Shaping a nanobody against an HPr family protein

The starting design is a 119-residue nanobody that finds no reliable resting place on its target, an HPr family phosphocarrier protein from Eubacteriales.

Target sequence: MKDFEYTVQDQLGIHARPAGQIAKLAKAHPDCEISFAKIGGSKTANAARVMALMSLGAKPGDVLHITVEGANEESVTTAMQELLNNEKL

Starting nanobody: QVQLQESGGGLVQAGGSLRLSCAASGIIISKNHMAWYRQTPGKQRERIAIITRSGNTVYVDSVKGRFTISRDDAKNTMYLQMNSLIPEDTAVYYCNLIKFLRRDLADFWGRGTQVTVSS

The predicted pose of the binder on its target:
């Protein structure tokens, strides 16, 4: 299992555009289970599920905990980190 | 069994300082996220500070600049340094540890410690 933290920058949080991008990456790697959680929140979201991601209620300044477990988890973790940074979630 | 024990609360005059401690047993705090909450009677608990596993800190605006969250990994203890206290800081303060699991999460809570700030 690989994991990392990400601080939300997007003023709309995890809205439909970033949720779709995250889900697209997650669906491209069915050998990995990817989850998102807001630190201090009560639930986790499967990253392949757009509505679950949006339901986290993440706001700018919130810190996310992201986990990646499975085959190629190291490269998938790097890809997710790059996606979040490049798209300025 | 995971246990969190707060200490360091008490009565202090406005403008004063207190340092709260949360000693953890049965779990490694440096591998988890931790937070301080406070609660006044009749209100929901408010998260006021977070220290992430990687050491990042987040504060609510009402305590930013006055309170500092920290931890001592060797003692497995989290702290809250509270400076420039005002009567509105009067509350029960709770220690919280969040452990992320594969598909879930577990919350652990201390019993709380009373902080009373007199004017």
């Amino acid at each position: 299992m690989k994991d990392f933290e990400y601080t939300v920058q997007d003023q709309l949080g995890i809205h439909a555009r970033p949720a779709g991008q995250i889900a697209k990456l997650a669906k491209a790697h069915p050998d990995c289970e990817i989850s998102f959680a807001k630190i201090g929140g009560s639930k986790t979201a499967n990253a392949a599920r757009v509505m679950a991601l949006m339901s986290l209620g993440a706001k700018p300044g919130d810190v996310l905990h992201i986990t990646v477990e499975g085959a190629n988890e190291e490269s998938v973790t790097t890809a997710m980190q790059e996606l979040l940074n490049n798209e300025k979630l | 069994q995971v246990q969190l024990q707060e200490s360091g609360g008490g009565l202090v005059q406005a403008g004063g300082s207190l340092r709260l401690s949360c000693a953890a047993s049965g779990i490694i705090i440096s591998k988890n996220h931790m937070a301080w909450y406070r609660q006044t009677p009749g209100k929901q608990r408010e998260r006021i500070a977070i220290i992430t596993r990687s050491g990042n800190t987040v504060y609510v605006d009402s305590v930013k600049g006055r309170f500092t969250i920290s931890r001592d990994d060797a003692k497995n203890t989290m702290y809250l340094q509270m400076n420039s206290l005002i009567p509105e800081d009067t509350a029960v303060y709770y220690c919280n540890l969040i452990k992320f699991l594969r598909r879930d999460l577990a919350d652990f809570w201390g019993r709380g410690t009373q902080v009373t700030v007199s004017s």

Every structure and effect here is computed, and none has been confirmed by experiment. Numbering runs sequentially along each chain and follows no antibody scheme. All replacements are in the nanobody, and each candidate is built on and compared with the baseline, the best design up to that point.

Would I50V, in CDR2 of this still unplaced nanobody, be worth keeping? No, predicted binding declines. Valine is one carbon smaller than isoleucine, but with neither version settled on the target, contacts cannot explain the difference.

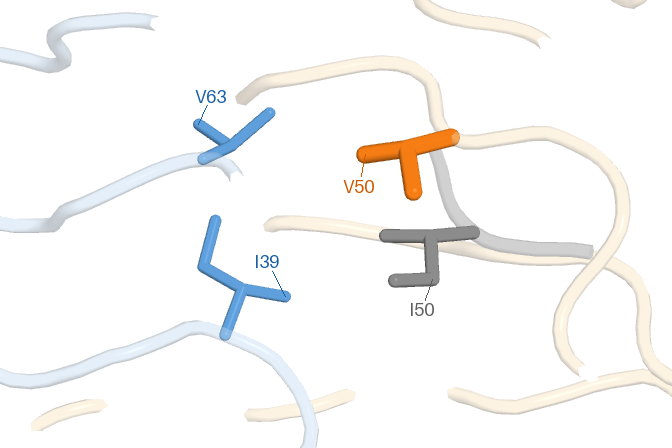
I50V near target I39 and V63, with the old side chain gray, the new one orange and target residues blue. Throughout, dashed lines are the polar contacts of just the one model drawn; only those that persist from model to model count as bonds in the text.

How does predicted affinity respond to I28T+F100P+A106E, one replacement in CDR1 and two in CDR3, where no contacts are yet defined? It rises, and this becomes the baseline. The nanobody now settles on the target's strands, with P100 against target H65, while T28 and E106 make no lasting contact. Proline may steady CDR3, though the three replacements share the credit.

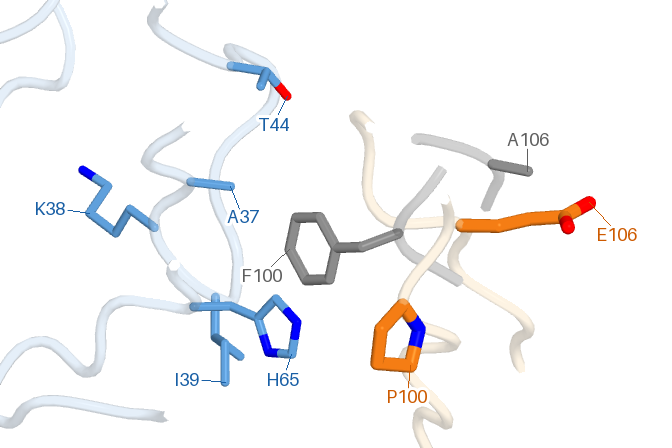
F100P and A106E with target A37, K38, I39, T44 and H65.

What does P100H, replacing the proline resting on target H65, do to complex formation? It is predicted to be strongly disfavoured. The binding position becomes uncertain, suggesting that the larger histidine cannot supply proline's compact fit or its restraint on the backbone.

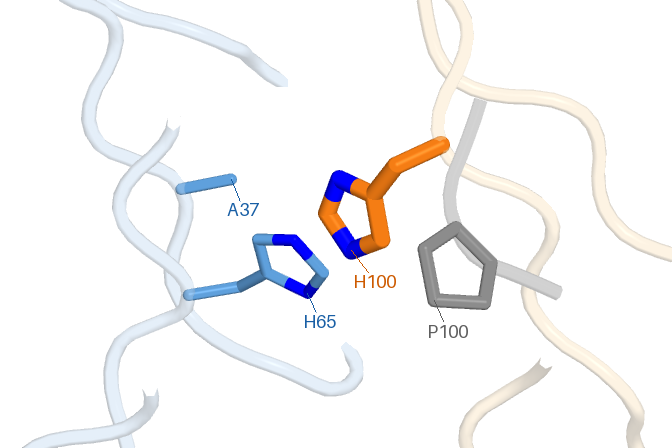
P100H with target A37 and H65.

R103 in CDR3 lies against target E33, forms a salt bridge with it and hydrogen bonds through backbone to target T44. Would R103H bind better or worse? Neither; the prediction is about the same, and the baseline stands. Histidine keeps the T44 bond, packs against target E33 and S35, and hydrogen bonds to S35 and T67, while nanobody R53 gains packing on target E5. These gains plausibly offset the lost salt bridge.

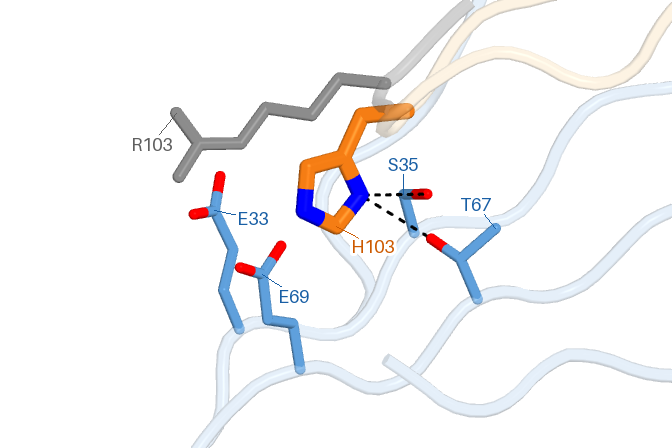
R103H with target E33, S35, T67 and E69.

H33 in CDR1 touches target E5 and I39 and hydrogen bonds to target H65. Is H33K worth adopting? No, predicted binding drops sharply, and the model no longer places the nanobody reliably. A flexible, charged lysine probably cannot match a ring that both packs and makes a directed hydrogen bond.

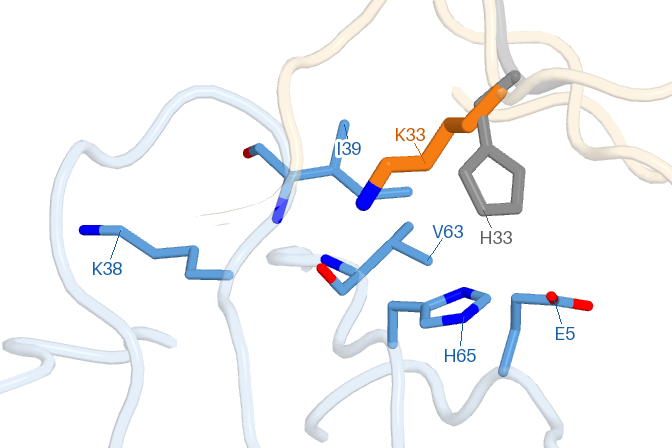
H33K laid onto the earlier design's pose, with target E5, I39, V63 and H65.

What happens to predicted affinity with V58L+R103Q+L105R? In CDR2, V58 contacts target G61 and V63; in CDR3, R103 pairs with target E33 and L105 nestles against target A37, I39 and H65. Affinity is predicted to fall steeply, with no dependable pose. Putting arginine's charge on a largely nonpolar patch is a plausible cause, but the three effects cannot be separated.

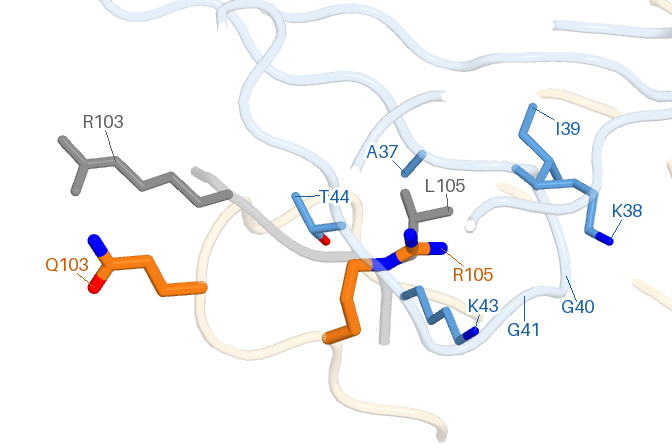
L105R and R103Q with target A37, K38, I39, G40 and T44.

How would R53Y+R102N+R103K affect complex formation? All three arginines make salt bridges: R53 in CDR2 with target D3 and E5, R102 in CDR3 with target E69, and R103 with target E33. The complex is predicted to be disfavoured, and its arrangement becomes unclear. Disturbing all these charge pairs together may cost too much, which says little about tyrosine alone.

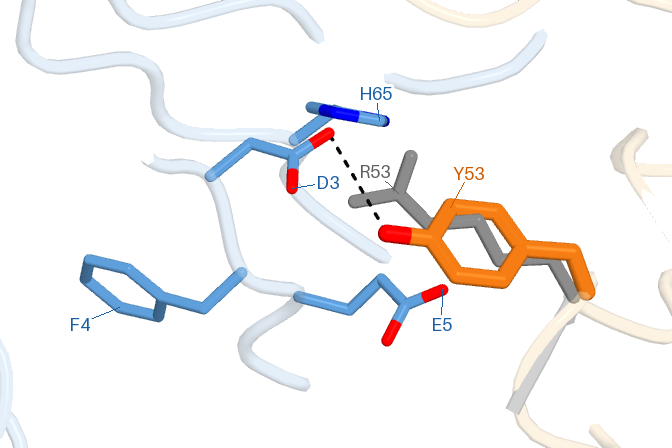
R53Y with target D3, F4, E5 and H65.

Would R53F, which replaces only the arginine bridging to target D3 and E5, bind better or worse? Far better, by prediction, and it becomes the baseline. Phenylalanine lies across target D3, F4, E5 and H65. Nanobody H33 loses its packing on E5, but T52, S54 and N56 of CDR2 all gain hydrogen bonds to that glutamate. Exposed salt bridges compete with water, so a broad ring that packs while its neighbours satisfy the acid is probably the better bargain.

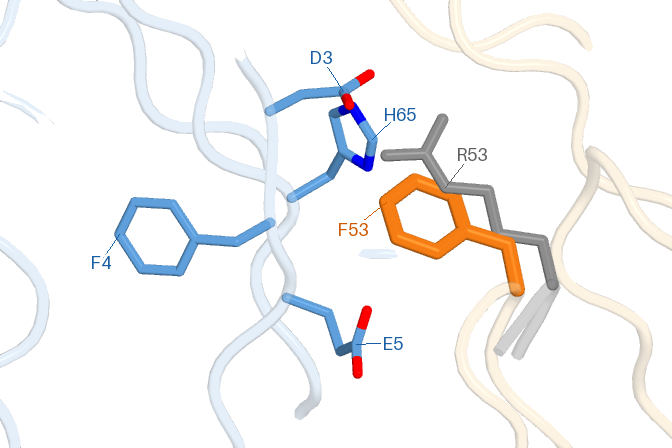
R53F with target D3, F4, E5 and H65.

Should F53N be adopted in place of that ring on target D3, F4, E5 and H65? No, predicted binding weakens greatly, and no clear pose remains. Asparagine can hydrogen bond, but it is likely too short and polar to cover this surface.

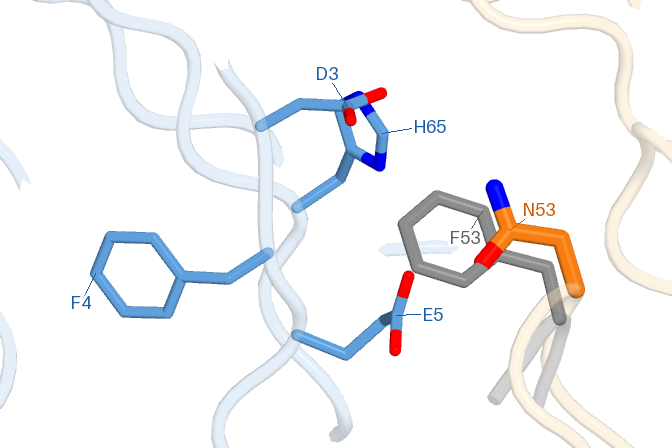
F53N with target D3, F4, E5 and H65.

What does F53T, at the same site on those four residues, do to predicted affinity? It falls a long way, and the nanobody's placement is again uncertain. Small, branched threonine presumably lacks the reach of either phenylalanine or the original arginine.

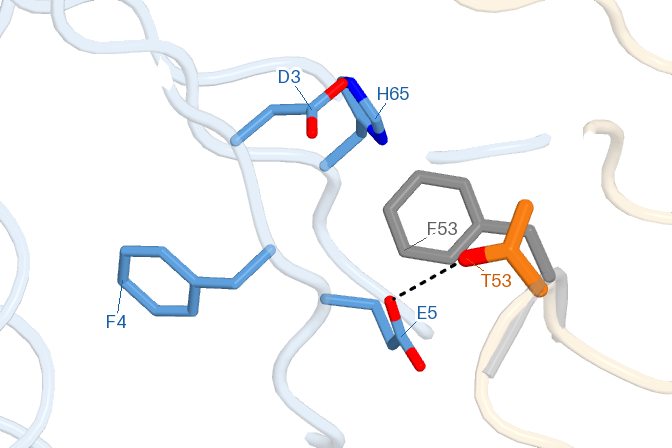
F53T with target D3, F4, E5 and H65.

D104 in CDR3 only grazes target T44. What is the outlook for complex formation with D104G? It is predicted to be strongly favoured, giving a new baseline. Glycine merely brushes target A37 and T44, and R103 loses its backbone bond to T44, but nanobody I50 gains packing on target I39. The benefit seems indirect: glycine's backbone freedom, or the removal of a charge, may let the nanobody seat more snugly.

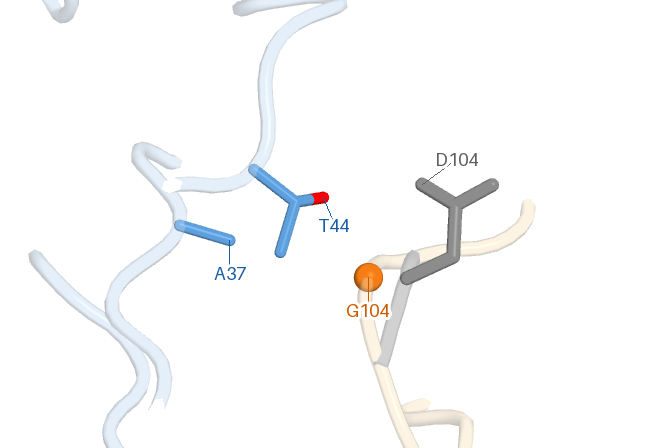
D104G with target A37 and T44.

Would S54D, replacing a serine that hydrogen bonds to target E5, bind better or worse? Much worse, according to the model. Aspartate sits against E5, exchanging a hydrogen bond donor for a second negative charge that probably repels the glutamate.

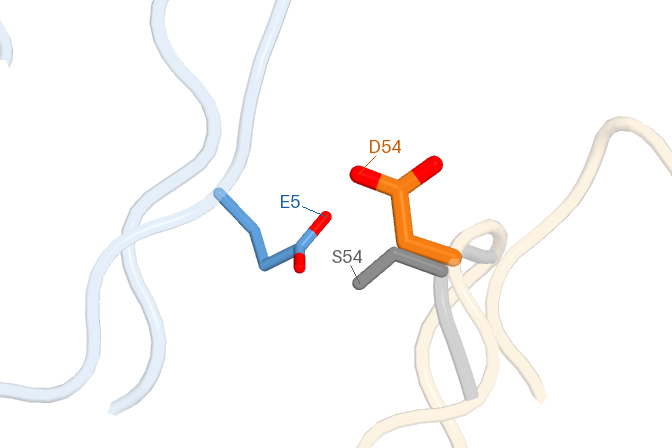
S54D with target E5.

I50 now rests on target I39 and V63. Is I50F worth keeping? No, predicted binding declines heavily. Phenylalanine touches the same pair, but nanobody I98 loses contact with I39, and framework R47 loses its salt bridge to target D62. The bulkier ring appears to prop this part of the interface open.

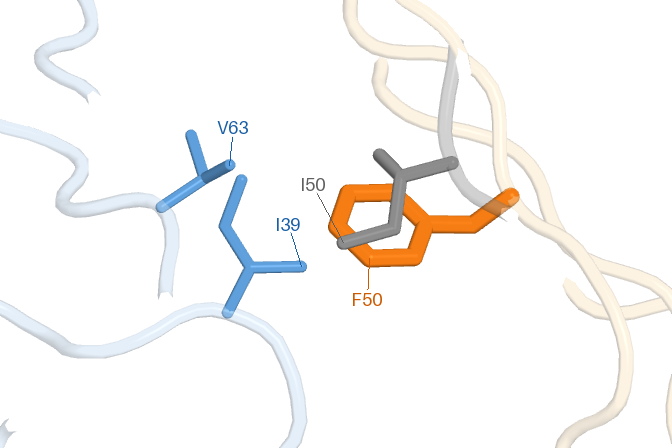
I50F with target I39 and V63.

How does predicted affinity change with H33I+T52R+L105W? H33 contacts target I39 and bonds to H65, T52 touches and bonds to target E5, and L105 sits on target A37, I39 and H65. The prediction drops steeply, leaving no settled pose. Lost hydrogen bonds and crowding by two larger side chains could each contribute.

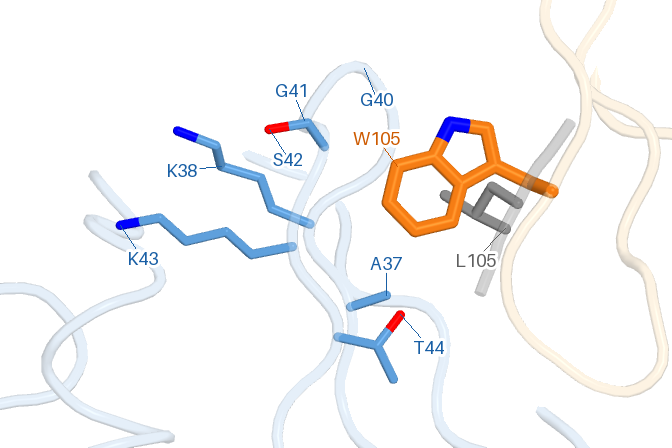
L105W with target A37, K38, G40 and T44.

What would L101I+R102F+G104S in CDR3 mean for complex formation? L101 skims target T67, and G104 skims target A37 and T44; R102 packs against target M1 and E69, with a salt bridge to E69 and a backbone bond to T67. Formation is predicted to be strongly disfavoured. I101 makes no lasting contact, F102 keeps only the E69 packing, and S104 just reaches T44, to which R103 regains its backbone bond. Losing arginine's contacts and glycine's freedom may both matter.

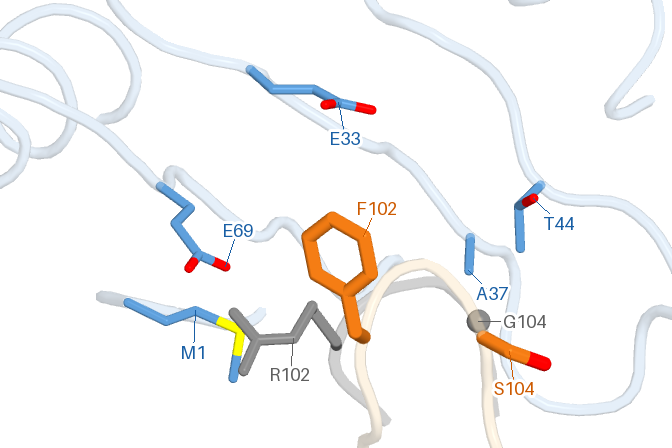
R102F and G104S with target M1, E33, A37, T44 and E69.

Would S54I+V58I+P100N bind better or worse? S54 bonds to target E5, V58 lightly touches target T7, G61 and V63, and P100 leans on target H65. Predicted binding is far worse, and the pose becomes unreliable. Both the serine hydroxyl and the proline ring disappear, and earlier single replacements suggest either loss could hurt.

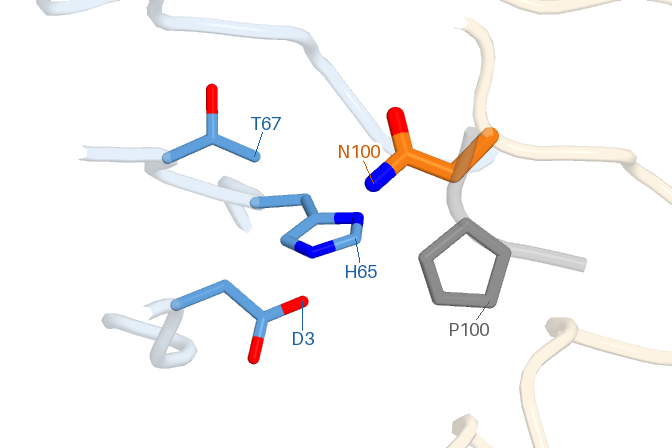
P100N with target D3, H65 and T67.

N56 hydrogen bonds to target E5. Would N56M be worth adopting? No, predicted binding declines. Methionine makes only glancing contact with target E5, T7 and V63, apparently too little to repay the lost bond.

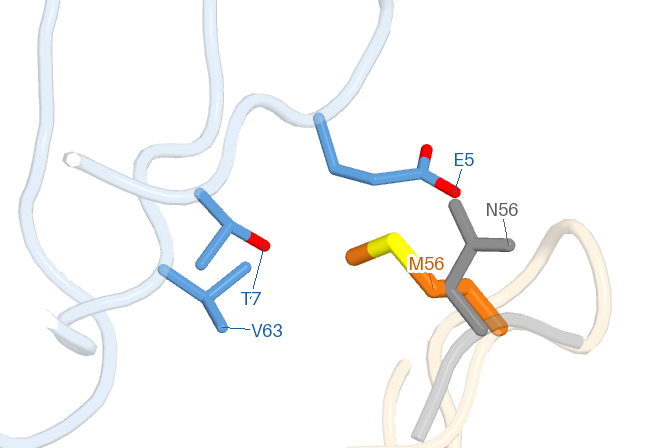
N56M with target E5, T7 and V63.

What becomes of predicted affinity with F53L, replacing the ring that spans target D3, F4, E5 and H65? It falls, though less than with asparagine or threonine. Leucine packs only on E5; nanobody H33 regains contact with E5, while N56 loses its bond there. Nonpolar character alone seems insufficient without the ring's breadth.

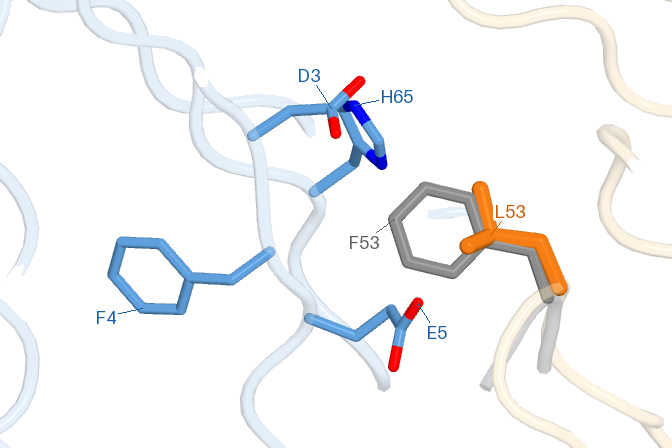
F53L with target D3, F4, E5 and H65.

How does complex formation fare with G104Y, at the glycine brushing target A37 and T44? It is predicted to be disfavoured. Tyrosine scarcely reaches T44. R103 recovers its backbone bond to T44, but I50 loses its packing on target I39 and R102 its backbone bond to target T67. The T44 bond appears with aspartate, serine and tyrosine at 104, suggesting that glycine allows a different, better-fitting loop arrangement.

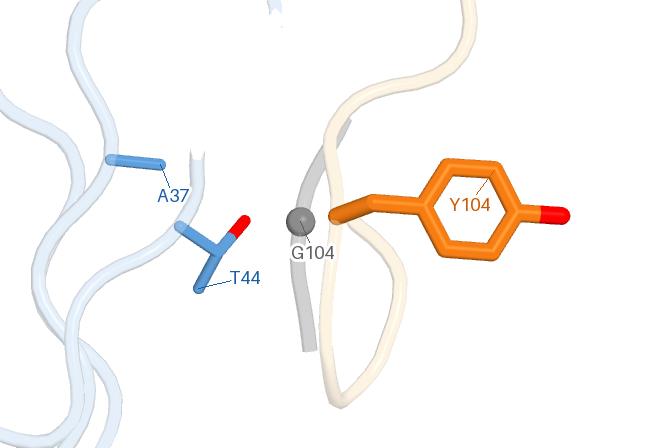
G104Y with target A37 and T44.

The best design overall carries I28T+R53F+F100P+D104G+A106E. It is predicted to bind far better than the starting nanobody, through a confidently modelled interface.

Final nanobody: QVQLQESGGGLVQAGGSLRLSCAASGITISKNHMAWYRQTPGKQRERIAIITFSGNTVYVDSVKGRFTISRDDAKNTMYLQMNSLIPEDTAVYYCNLIKPLRRGLEDFWGRGTQVTVSS

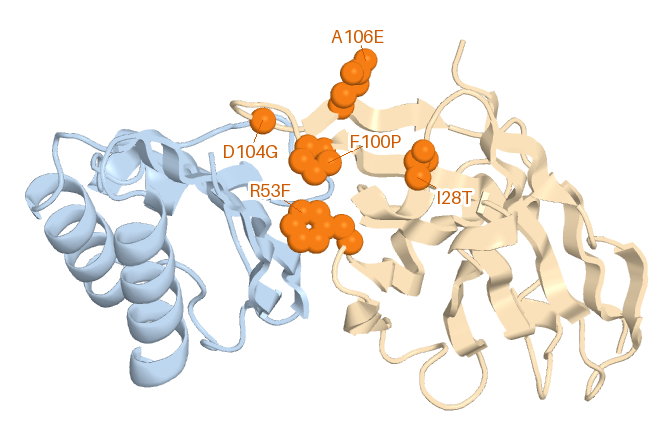
The whole final complex, with the target pale blue, the nanobody pale orange and side chains that differ from the start as orange spheres.

So what does this target want from a binder? The predictions favour a broad aromatic ring, F53, across target D3, F4, E5 and H65, with the small, neutral donors T52, S54 and N56 gathered around E5. Target I39 draws aliphatic side chains from I50, I98 and L105, while nanobody H33 touches I39 and hydrogen bonds to target H65.

Around this core, arginines meet the target's acids: R47 with D62, R102 with E69 and R103 with E33, although histidine does about as well at 103 in an earlier baseline. R47 also bonds to the backbone of target I39. In CDR3, the predictions favour proline at 100, against target H65, and glycine at 104. They argue against a negative charge beside target E5, a smaller side chain at 53, a bulky ring at 50, and giving up the hydrogen bonds at 33, 54 or 56.